# Substitutions in an antibody Fv against a cyclic nucleotide-binding domain-containing protein

The starting design is an antibody Fv that sits across strands and neighbouring loops of its target, a cyclic nucleotide-binding domain-containing protein from a Nitrospinota bacterium. All structures and binding effects described here are inferred by computation rather than observed.

Target, possibly one domain of the protein: MRSIRVKKGDVVFAEGSISDAFYIILDGHFEISKLDSLGNKRLIGTLRPNEFFGEMGLITGESRTATVKALSHGELLIFSHDEFNDLLNKKPKFLRPILRVMAKRLSDSLPQAK

Starting design: VH: EVKLEESGGGLVQPGGSMKLSCAASGFTFKDNYMDWVRQSPEKGLEWVAEISVSEKNYAIHYAESVKGRFTVSRDDSKSSVYLQMNSLRAEDTGIYYCSGDGDKYWGQGTLVTVSA VL: QVVLTQSPGIMSASPGEKVTITCSASSSVGFMYWFQQKPGTSPKLWIYSTSNLASGVPARFRGSGSGTSYSLTISRMEAEDAATYYCQQHTRSSYTFGGGTKLEIK

Predicted structure:
Amino acid sequence: MRSIRVKKGDVVFAEGSISDAFYIILDGHFEISKLDSLGNKRLIGTLRPNEFFGEMGLITGESRTATVKALSHGELLIFSHDEFNDLLNKKPKFLRPILRVMAKRLSDSLPQAK
Amino acid sequence: EVKLEESGGGLVQPGGSMKLSCAASGFTFKDNYMDWVRQSPEKGLEWVAEISVSEKNYAIHYAESVKGRFTVSRDDSKSSVYLQMNSLRAEDTGIYYCSGDGDKYWGQGTLVTVSA
Amino acid sequence: QVVLTQSPGIMSASPGEKVTITCSASSSVGFMYWFQQKPGTSPKLWIYSTSNLASGVPARFRGSGSGTSYSLTISRMEAEDAATYYCQQHTRSSYTFGGGTKLEIK
């Protein structure tokens, strides 16, 4: 793994691009967005330090489902696909935080019965 | 119109000191990280330093080649960034640019020559 | 630190020709940035975050790559594209530039 610095306005990855890395935010603010059916930008949310993104495509094998863009200068830890798998295999105590976030994101996307 | 203007370059002997200034206008200076980048025929483009904004307590990063010898600072009230260069060496010779707003804006550069 | 090696160092292209300039990193990097510089002027940000064109950059330019291998491509060379192009990477420790590729028009 390695860290990189980003400048305000940098696009970390675009919707539809290849899922090849997992990211942890060390510093800065990031936005998540998608294009709607008319091609207009729709803001999904923002991410802050100690949050992470890019895990879904590494797990599902699908391309990026959203665009992630830096709203400020910041710093990211980058894990390749292999490094992400090594992290999960060698440091199992990190699995629970990742699963919690994924479960939270899945729960937020499901229709509620009540 | 955005404008960045470097000044303070000139001839200096090895071991000497020099202070560069960069005056900015045409954008919200206080909200923008500022960088120093230098260029020489022998080494090409070389990043020197970055200074952040007040919300980040003006955190600074230096290239390893200048760490301990160069100090960057800024004065938001004057829309200016500075580079204090000490213990200068021949390899510090080059054109020094300031840049801002995610490297969208660059000055014209000021020449620093370190020669005996 | 990461060393960036650009290839070729100098090249010529005729108008309308496809041009590809490469940038190899000594270790894997996350993004590549490209700058254009003409003689007597300061560098200009040209491509950021590997594949995004800076404001005012013609659509004939494209950036691509990942890991250790990145490229800048011009689909059809024009006279105004003659310049030196530099790649740059952003790691924790520093920003590093490549040595440059001088592109000339035939």
């Amino acid at each position: 793994m390695r860290s990189i610095r980003v400048k305000k306005g940098d696009v970390v990855f675009a919707e539809g691009s290849i899922s090849d890395a997992f990211y942890i935010i060390l510093d800065g603010h990031f936005e998540i967005s998608k294009l709607d059916s008319l091609g207009n930008k729709r803001l999904i949310g923002t991410l802050r330090p100690n949050e992470f993104f890019g895990e879904m495509g590494l797990i599902t094998g699908e391309s990026r489902t959203a665009t992630v863009k830096a709203l400020s200068h910041g710093e990211l830890l980058i894990f390749s696909h292999d490094e992400f798998n090594d992290l999960l295999n060698k440091k199992p105590k990190f699995l629970r935080p990742i699963l919690r976030v994924m479960a939270k994101r899945l729960s937020d996307s499901l229709p509620q019965a009540k | 119109e955005v404008k960045l203007e470097e000044s303070g370059g000139g001839l200096v002997q090895p071991g000497g000191s020099m202070k560069l200034s960069c005056a900015a206008s045409g954008f919200t200076f206080k909200d923008n990280y500022m960088d120093w980048v230098r260029q020489s025929p022998e080494k090409g483009l070389e990043w020197v330093a970055e200074i952040s904004v007040s919300e980040k307590n003006y955190a600074i990063h230096y290239a390893e080649s200048v760490k301990g010898r160069f100090t960057v600072s800024r004065d938001d009230s004057k829309s200016s960034v500075y580079l204090q260069m000490n213990s200068l060496r021949a390899e510090d010779t080059g054109i020094y640019y300031c840049s801002g707003d995610g490297d969208k804006y660059w000055g014209q550069g000021t020449l620093v020559t370190v020669s005996a | 630190q990461v060393v960036l090696t650009q290839s070729p160092g100098i090249m010529s292209a005729s108008p309308g020709e496809k041009v590809t300039i490469t940038c190899s990193a000594s270790s894997s990097v996350g993004f590549m940035y490209w700058f254009q510089q003409k003689p007597g002027t300061s560098p200009k940000l040209w491509i950021y975050s590997t594949s995004n064109l800076a404001s005012g950059v013609p659509a004939r330019f494209r950036g691509s790559g990942s890991g250790t291998s990145y490229s800048l491509t011009i689909s059809r060379m024009e006279a105004e594209d003659a310049a030196t192009y530099y790649c740059q990477q952003h790691t924790r420790s520093s920003y590093t530039f490549g040595g440059g590729t001088k592109l000339e028009i035939k």

Numbering runs sequentially along each chain. The heavy chain supplies several salt bridges: its D35 and D103 pair with target K7, its E50 with target R5, and its K56 with target D27. Light-chain F31 rests on target I4, V6 and V12, while light-chain Y33 and S49 hydrogen-bond to target D10. Each mutant is made from and compared with the reference, the best design so far.

1. The light-chain F31M substitution is predicted to boost affinity greatly. In CDR-L1, the flexible methionine lies against target D10, whereas the ring covered target I4, V6 and V12. Light-chain H90 gains a hydrogen bond to target D10, although heavy-chain D35 loses its salt bridge. A better fit around the target aspartate may outweigh the losses. This mutant becomes the reference.

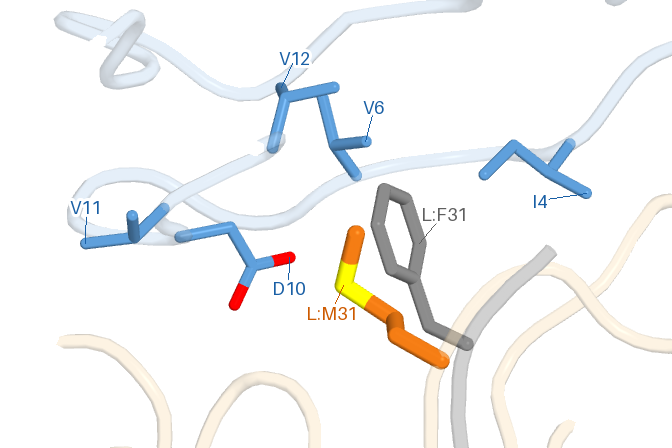
Light-chain F31M with target I4, V6, D10, V11 and V12, showing the old side chain in gray, the new in orange and the target residues in blue. Here and below, any dashes link polar atoms that lie close in one sampled model; only those that persist from model to model count as bonds in the text.

2. When light-chain Y48W is introduced, the modelled complex is much weaker. This framework tyrosine only grazes target G9 and V11, and the mutant cannot be placed reliably on the target. The larger indole may lack room, but the contacts do not establish a cause.

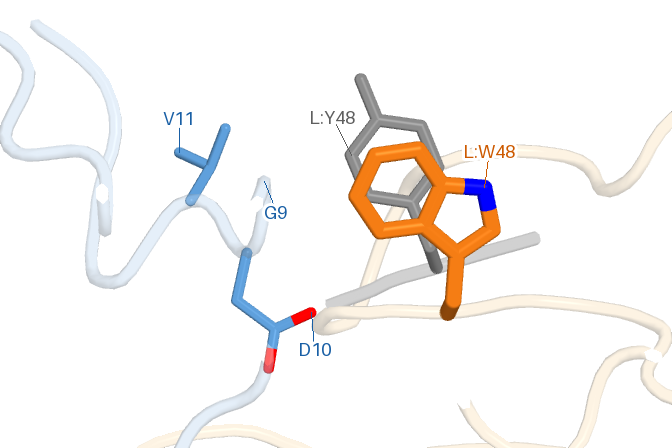
Light-chain Y48W with target G9, D10 and V11.

3. Against the reference, the light-chain M31L and R92T mutant is predicted to bind more weakly. In CDR-L3, threonine hydrogen-bonds to target S3 and E75, where arginine only brushed target R2 and S3. However, leucine contacts target I4 instead of D10, and light-chain H90 loses its bond to that aspartate. Added hydrogen bonds need not improve an interface overall.

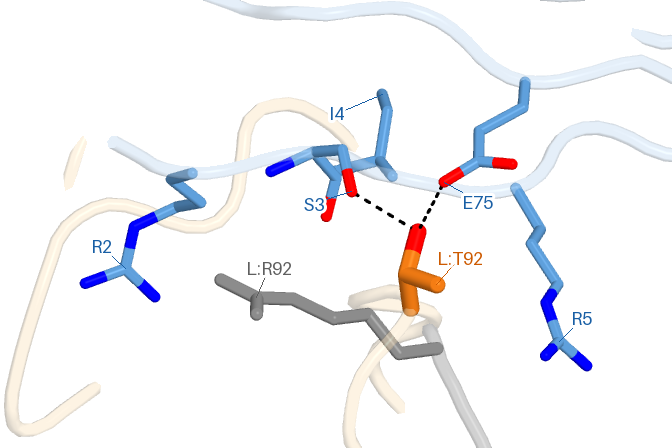
Light-chain R92T with target R2, S3, I4, R5 and E75.

4. Heavy-chain E50A with light-chain S28D severely compromises predicted affinity. The CDR-H2 salt bridge to target R5 and the CDR-L1 hydrogen bond to target R2 both disappear, and the Fv sits differently. Neither new residue makes a lasting contact, so either loss could be responsible.

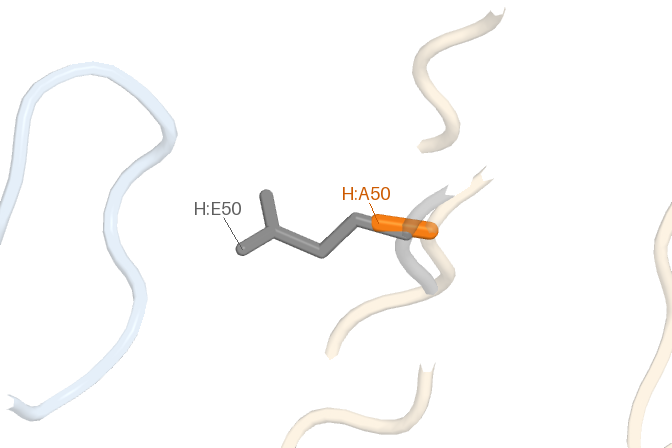
Heavy-chain E50A, with the old binder superposed on the new pose.

5. With heavy-chain E50N and light-chain Y95W, the computed complex is much weaker. No dependable binding geometry emerges. Asparagine lacks the charge that paired with target R5, and tryptophan may crowd the place where the CDR-L3 tyrosine lay against target R5 and K7.

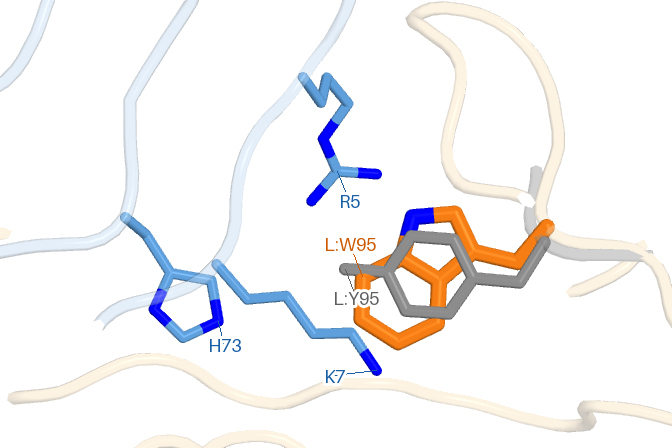
Light-chain Y95W, superposed on the earlier pose, with target R5, K7 and H73.

6. The light-chain S49I mutant is expected to bind far more weakly than the reference. This CDR-L2 serine hydrogen-bonds to target D10 and the backbone of target V11. Isoleucine's side chain can make neither bond, and the mutant's placement is uncertain, suggesting that the small hydroxyl side chain matters.

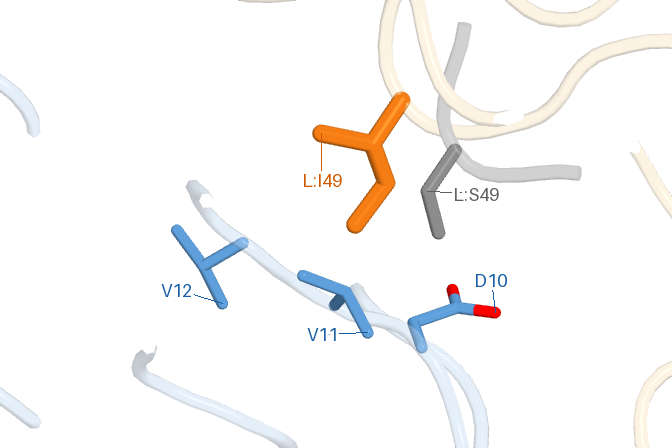
Light-chain S49I with target D10, V11 and V12.

7. Together, light-chain Y48V and S49P sharply reduce predicted affinity. Valine touches target D10 and proline touches target V11, but the serine's hydrogen bonds are gone. Light-chain M31 and H90 also release target D10. Nonpolar contact seems a poor replacement for this polar network.

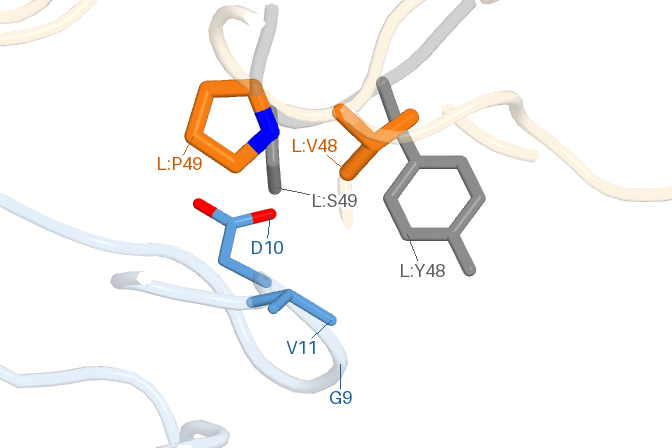
Light-chain Y48V and S49P with target G9, D10 and V11.

8. When heavy-chain D103G and light-chain S28T are introduced, the modelled complex is much weaker. Threonine still bonds to target R2, through backbone, and reaches target I78. Glycine removes the CDR-H3 salt bridge to target K7, and light-chain H90 loses contact with target K7 and D10. The missing charge is a plausible cause, though it is not tested alone.

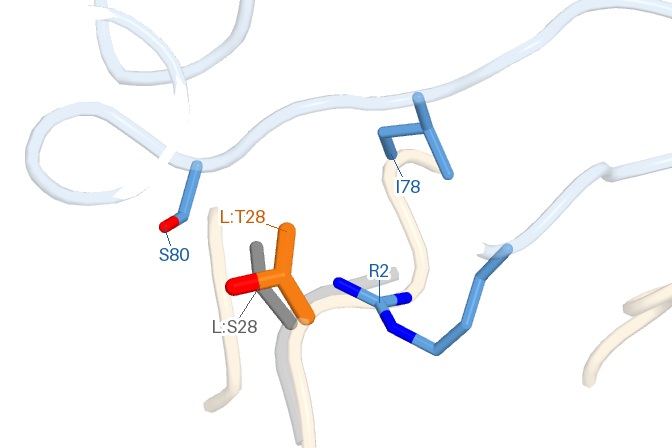
Light-chain S28T, with the old binder superposed on the new pose, beside target R2, I78 and S80.

9. Compared with the reference, the light-chain S49A and N52W mutant is predicted to bind far more weakly. It has no clear position on the target. Alanine lacks the hydroxyl that engaged target D10 and V11, and tryptophan may be too bulky where the CDR-L2 asparagine met that valine.

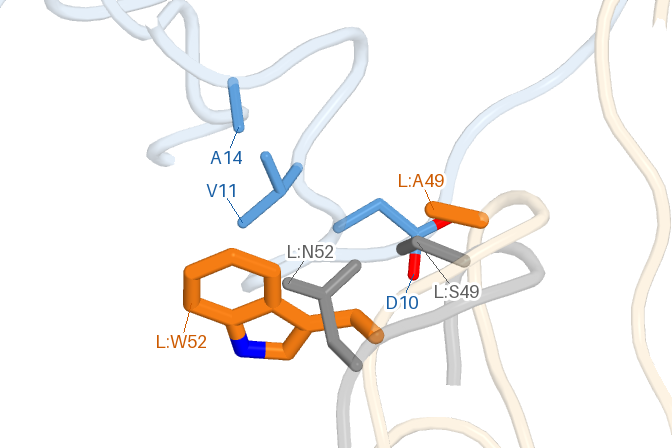
Light-chain S49A and N52W with target D10, V11 and A14.

10. Heavy-chain Y33Q with light-chain H90F leaves predicted affinity about the same. In CDR-H1, glutamine preserves the tyrosine's contact with target H73. In CDR-L3, phenylalanine gives up the histidine's bond to target D10 but spreads across target R5, V6, K7 and H73. Gains and losses may cancel, and neither substitution is kept.

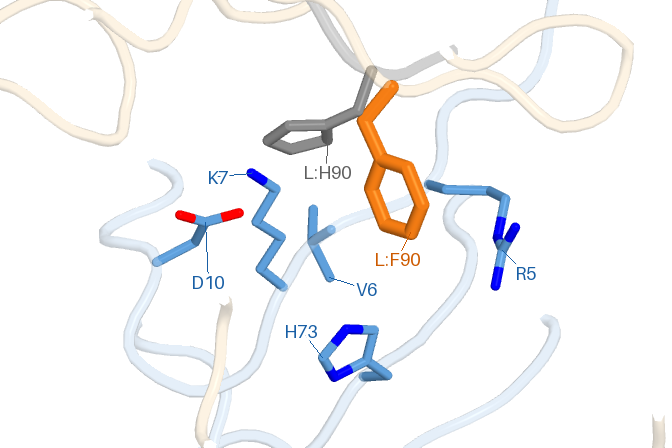
Light-chain H90F with target R5, V6, K7, D10 and H73.

11. When heavy-chain G102S accompanies light-chain H90F, the computed complex is tighter. Phenylalanine packs as broadly as before. The CDR-H3 serine lies against target K7 and hydrogen-bonds to the backbone of target K8, residues that glycine hardly reached. Light-chain Y33 and Q88 also engage target K7. Comparison with mutant 10 suggests that the serine helps, although that mutant also carried heavy-chain Y33Q. Both substitutions enter the reference.

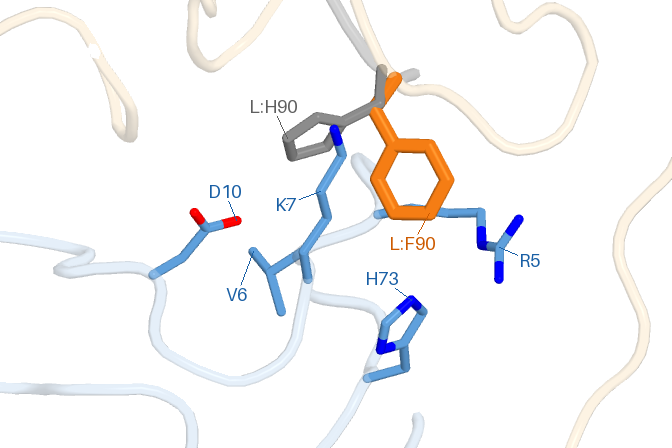
Light-chain H90F beside target R5, V6, K7, D10 and H73.

12. The light-chain F90Y mutant and the reference are predicted to bind about equally. Tyrosine keeps the ring's packing and adds hydrogen bonds to target R5. The cost of removing water from its hydroxyl may offset those bonds. Phenylalanine stays.

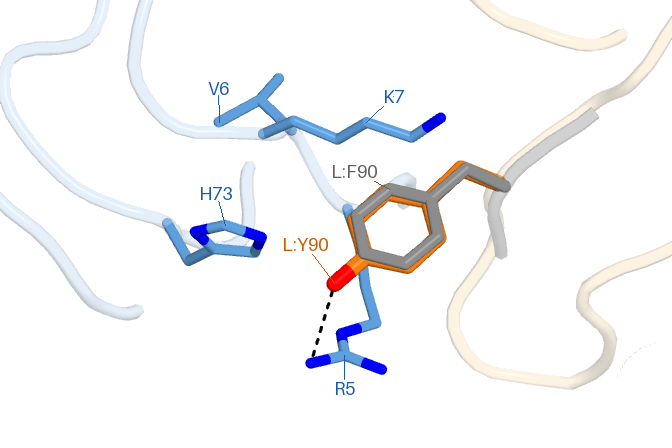
Light-chain F90Y with target R5, V6, K7 and H73.

13. The light-chain T91S substitution spares predicted affinity. Both residues merely skim target R5 from CDR-L3, so the threonine's methyl group appears to contribute little here. The reference is unchanged.

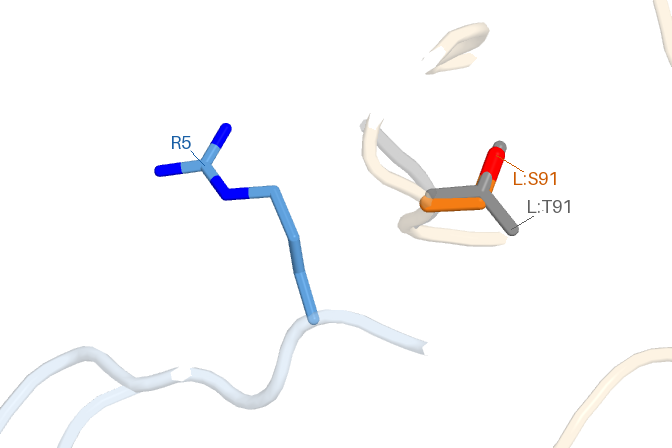
Light-chain T91S with target R5.

14. With heavy-chain E50R and light-chain N52V, the modelled complex is weaker. Valine maintains the asparagine's contact with target V11, whereas arginine forfeits the salt bridge to target R5 and finds no stable partner. The charge reversal is the likelier cause.

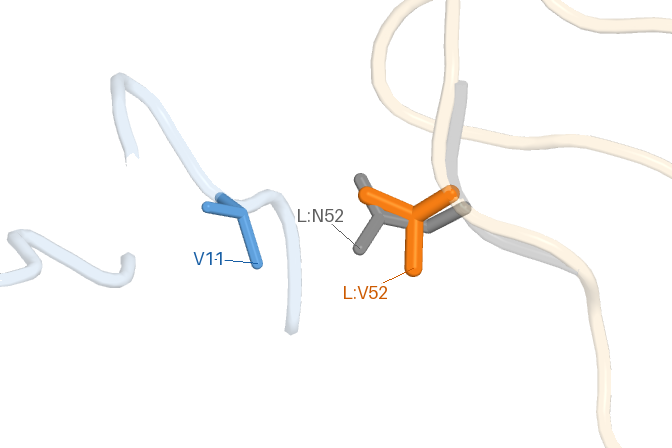
Light-chain N52V with target V11.

15. The mutant carrying heavy-chain Y33Q and light-chain S49Y is expected to bind far more weakly than the reference. Glutamine again touches target H73. The new tyrosine covers target I4, V6, D10, V11 and V12 but makes none of the serine's hydrogen bonds, and light-chain N52 loses contact with target V11. Wider packing apparently cannot replace those bonds.

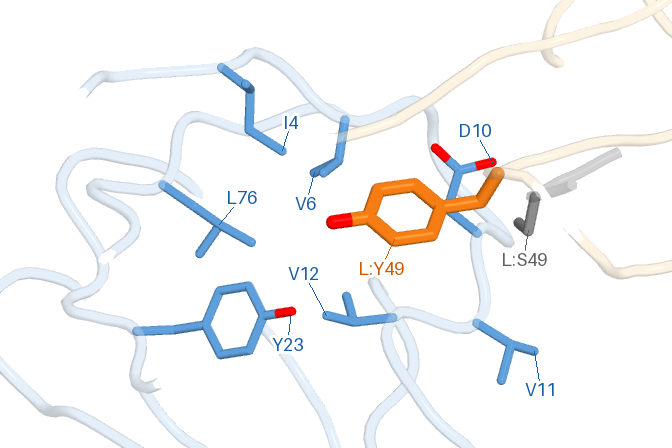
Light-chain S49Y with target I4, V6, D10, V11, V12, Y23 and L76.

16. Heavy-chain V53I with light-chain N52E leaves computed affinity essentially unchanged. Neither valine nor isoleucine steadily reaches the target from CDR-H2, and glutamate rests on target V11 as asparagine did. Neither substitution is retained.

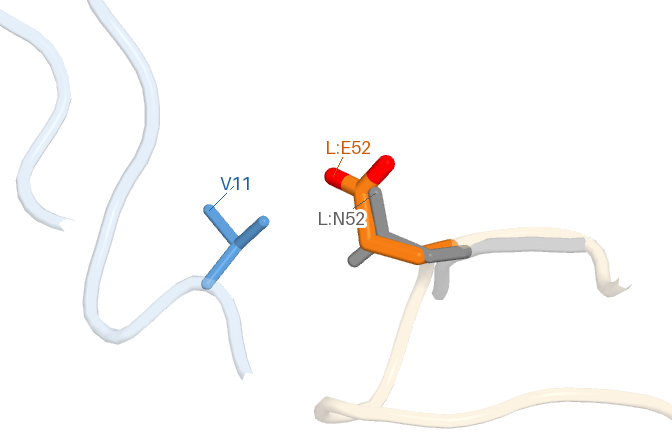
Light-chain N52E with target V11.

17. When light-chain N52Q and S94P are introduced, the predicted complex is tighter. Glutamine keeps the contact with target V11, and proline, like the serine it replaces, has no lasting target contact. Nearby, however, light-chain T91 gains packing against target I4 and a backbone-to-backbone hydrogen bond with target R5, to which light-chain Y95 now also bonds. Proline may hold CDR-L3 in a favorable shape, but its effect is not separated from the glutamine's. Both are kept.

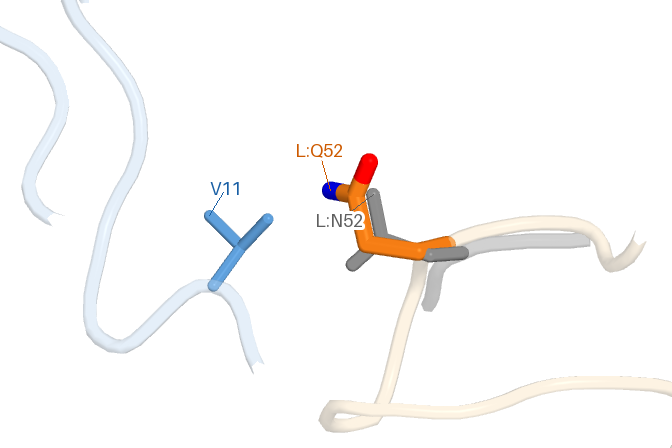
Light-chain N52Q with target V11.

Mutant 17 is the best design overall and is predicted to bind far more tightly than the start. It carries heavy-chain G102S and light-chain F31M, N52Q, H90F and S94P.

Final design: VH: EVKLEESGGGLVQPGGSMKLSCAASGFTFKDNYMDWVRQSPEKGLEWVAEISVSEKNYAIHYAESVKGRFTVSRDDSKSSVYLQMNSLRAEDTGIYYCSGDSDKYWGQGTLVTVSA VL: QVVLTQSPGIMSASPGEKVTITCSASSSVGMMYWFQQKPGTSPKLWIYSTSQLASGVPARFRGSGSGTSYSLTISRMEAEDAATYYCQQFTRSPYTFGGGTKLEIK

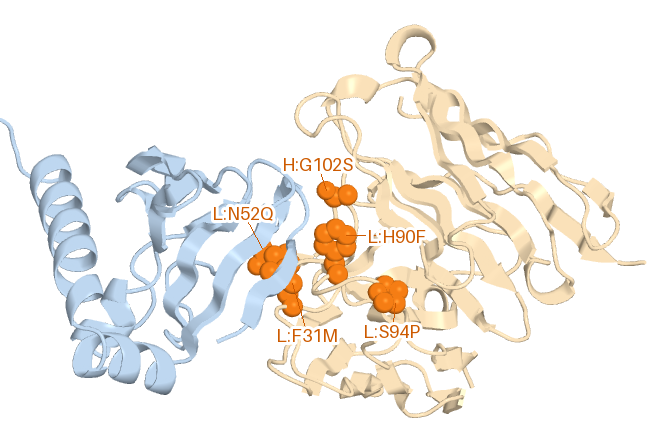
The final complex, with the target in pale blue, the binder in pale orange and the side chains that differ from the start as orange spheres.

For this target, the predictions favor a binder that matches the charges and hydrogen-bonding groups around target R5, K7 and D10. On the heavy chain, that means acidic residues at positions 50 and 103 to pair with the two basic side chains, with serine at 102 reaching the target backbone. On the light chain, it means serine at 49, tyrosine at 33 and methionine at 31 around target D10, and phenylalanine or tyrosine at 90 across target R5, V6, K7 and H73. Light-chain Q52 and P94 are favored as a pair.

The predictions argue against replacing light-chain S49, putting tryptophan at light-chain position 48, or removing either heavy-chain acid, although the acids are only changed alongside other residues. Extra hydrophobic contact appears to be a poor trade when it costs these polar anchors.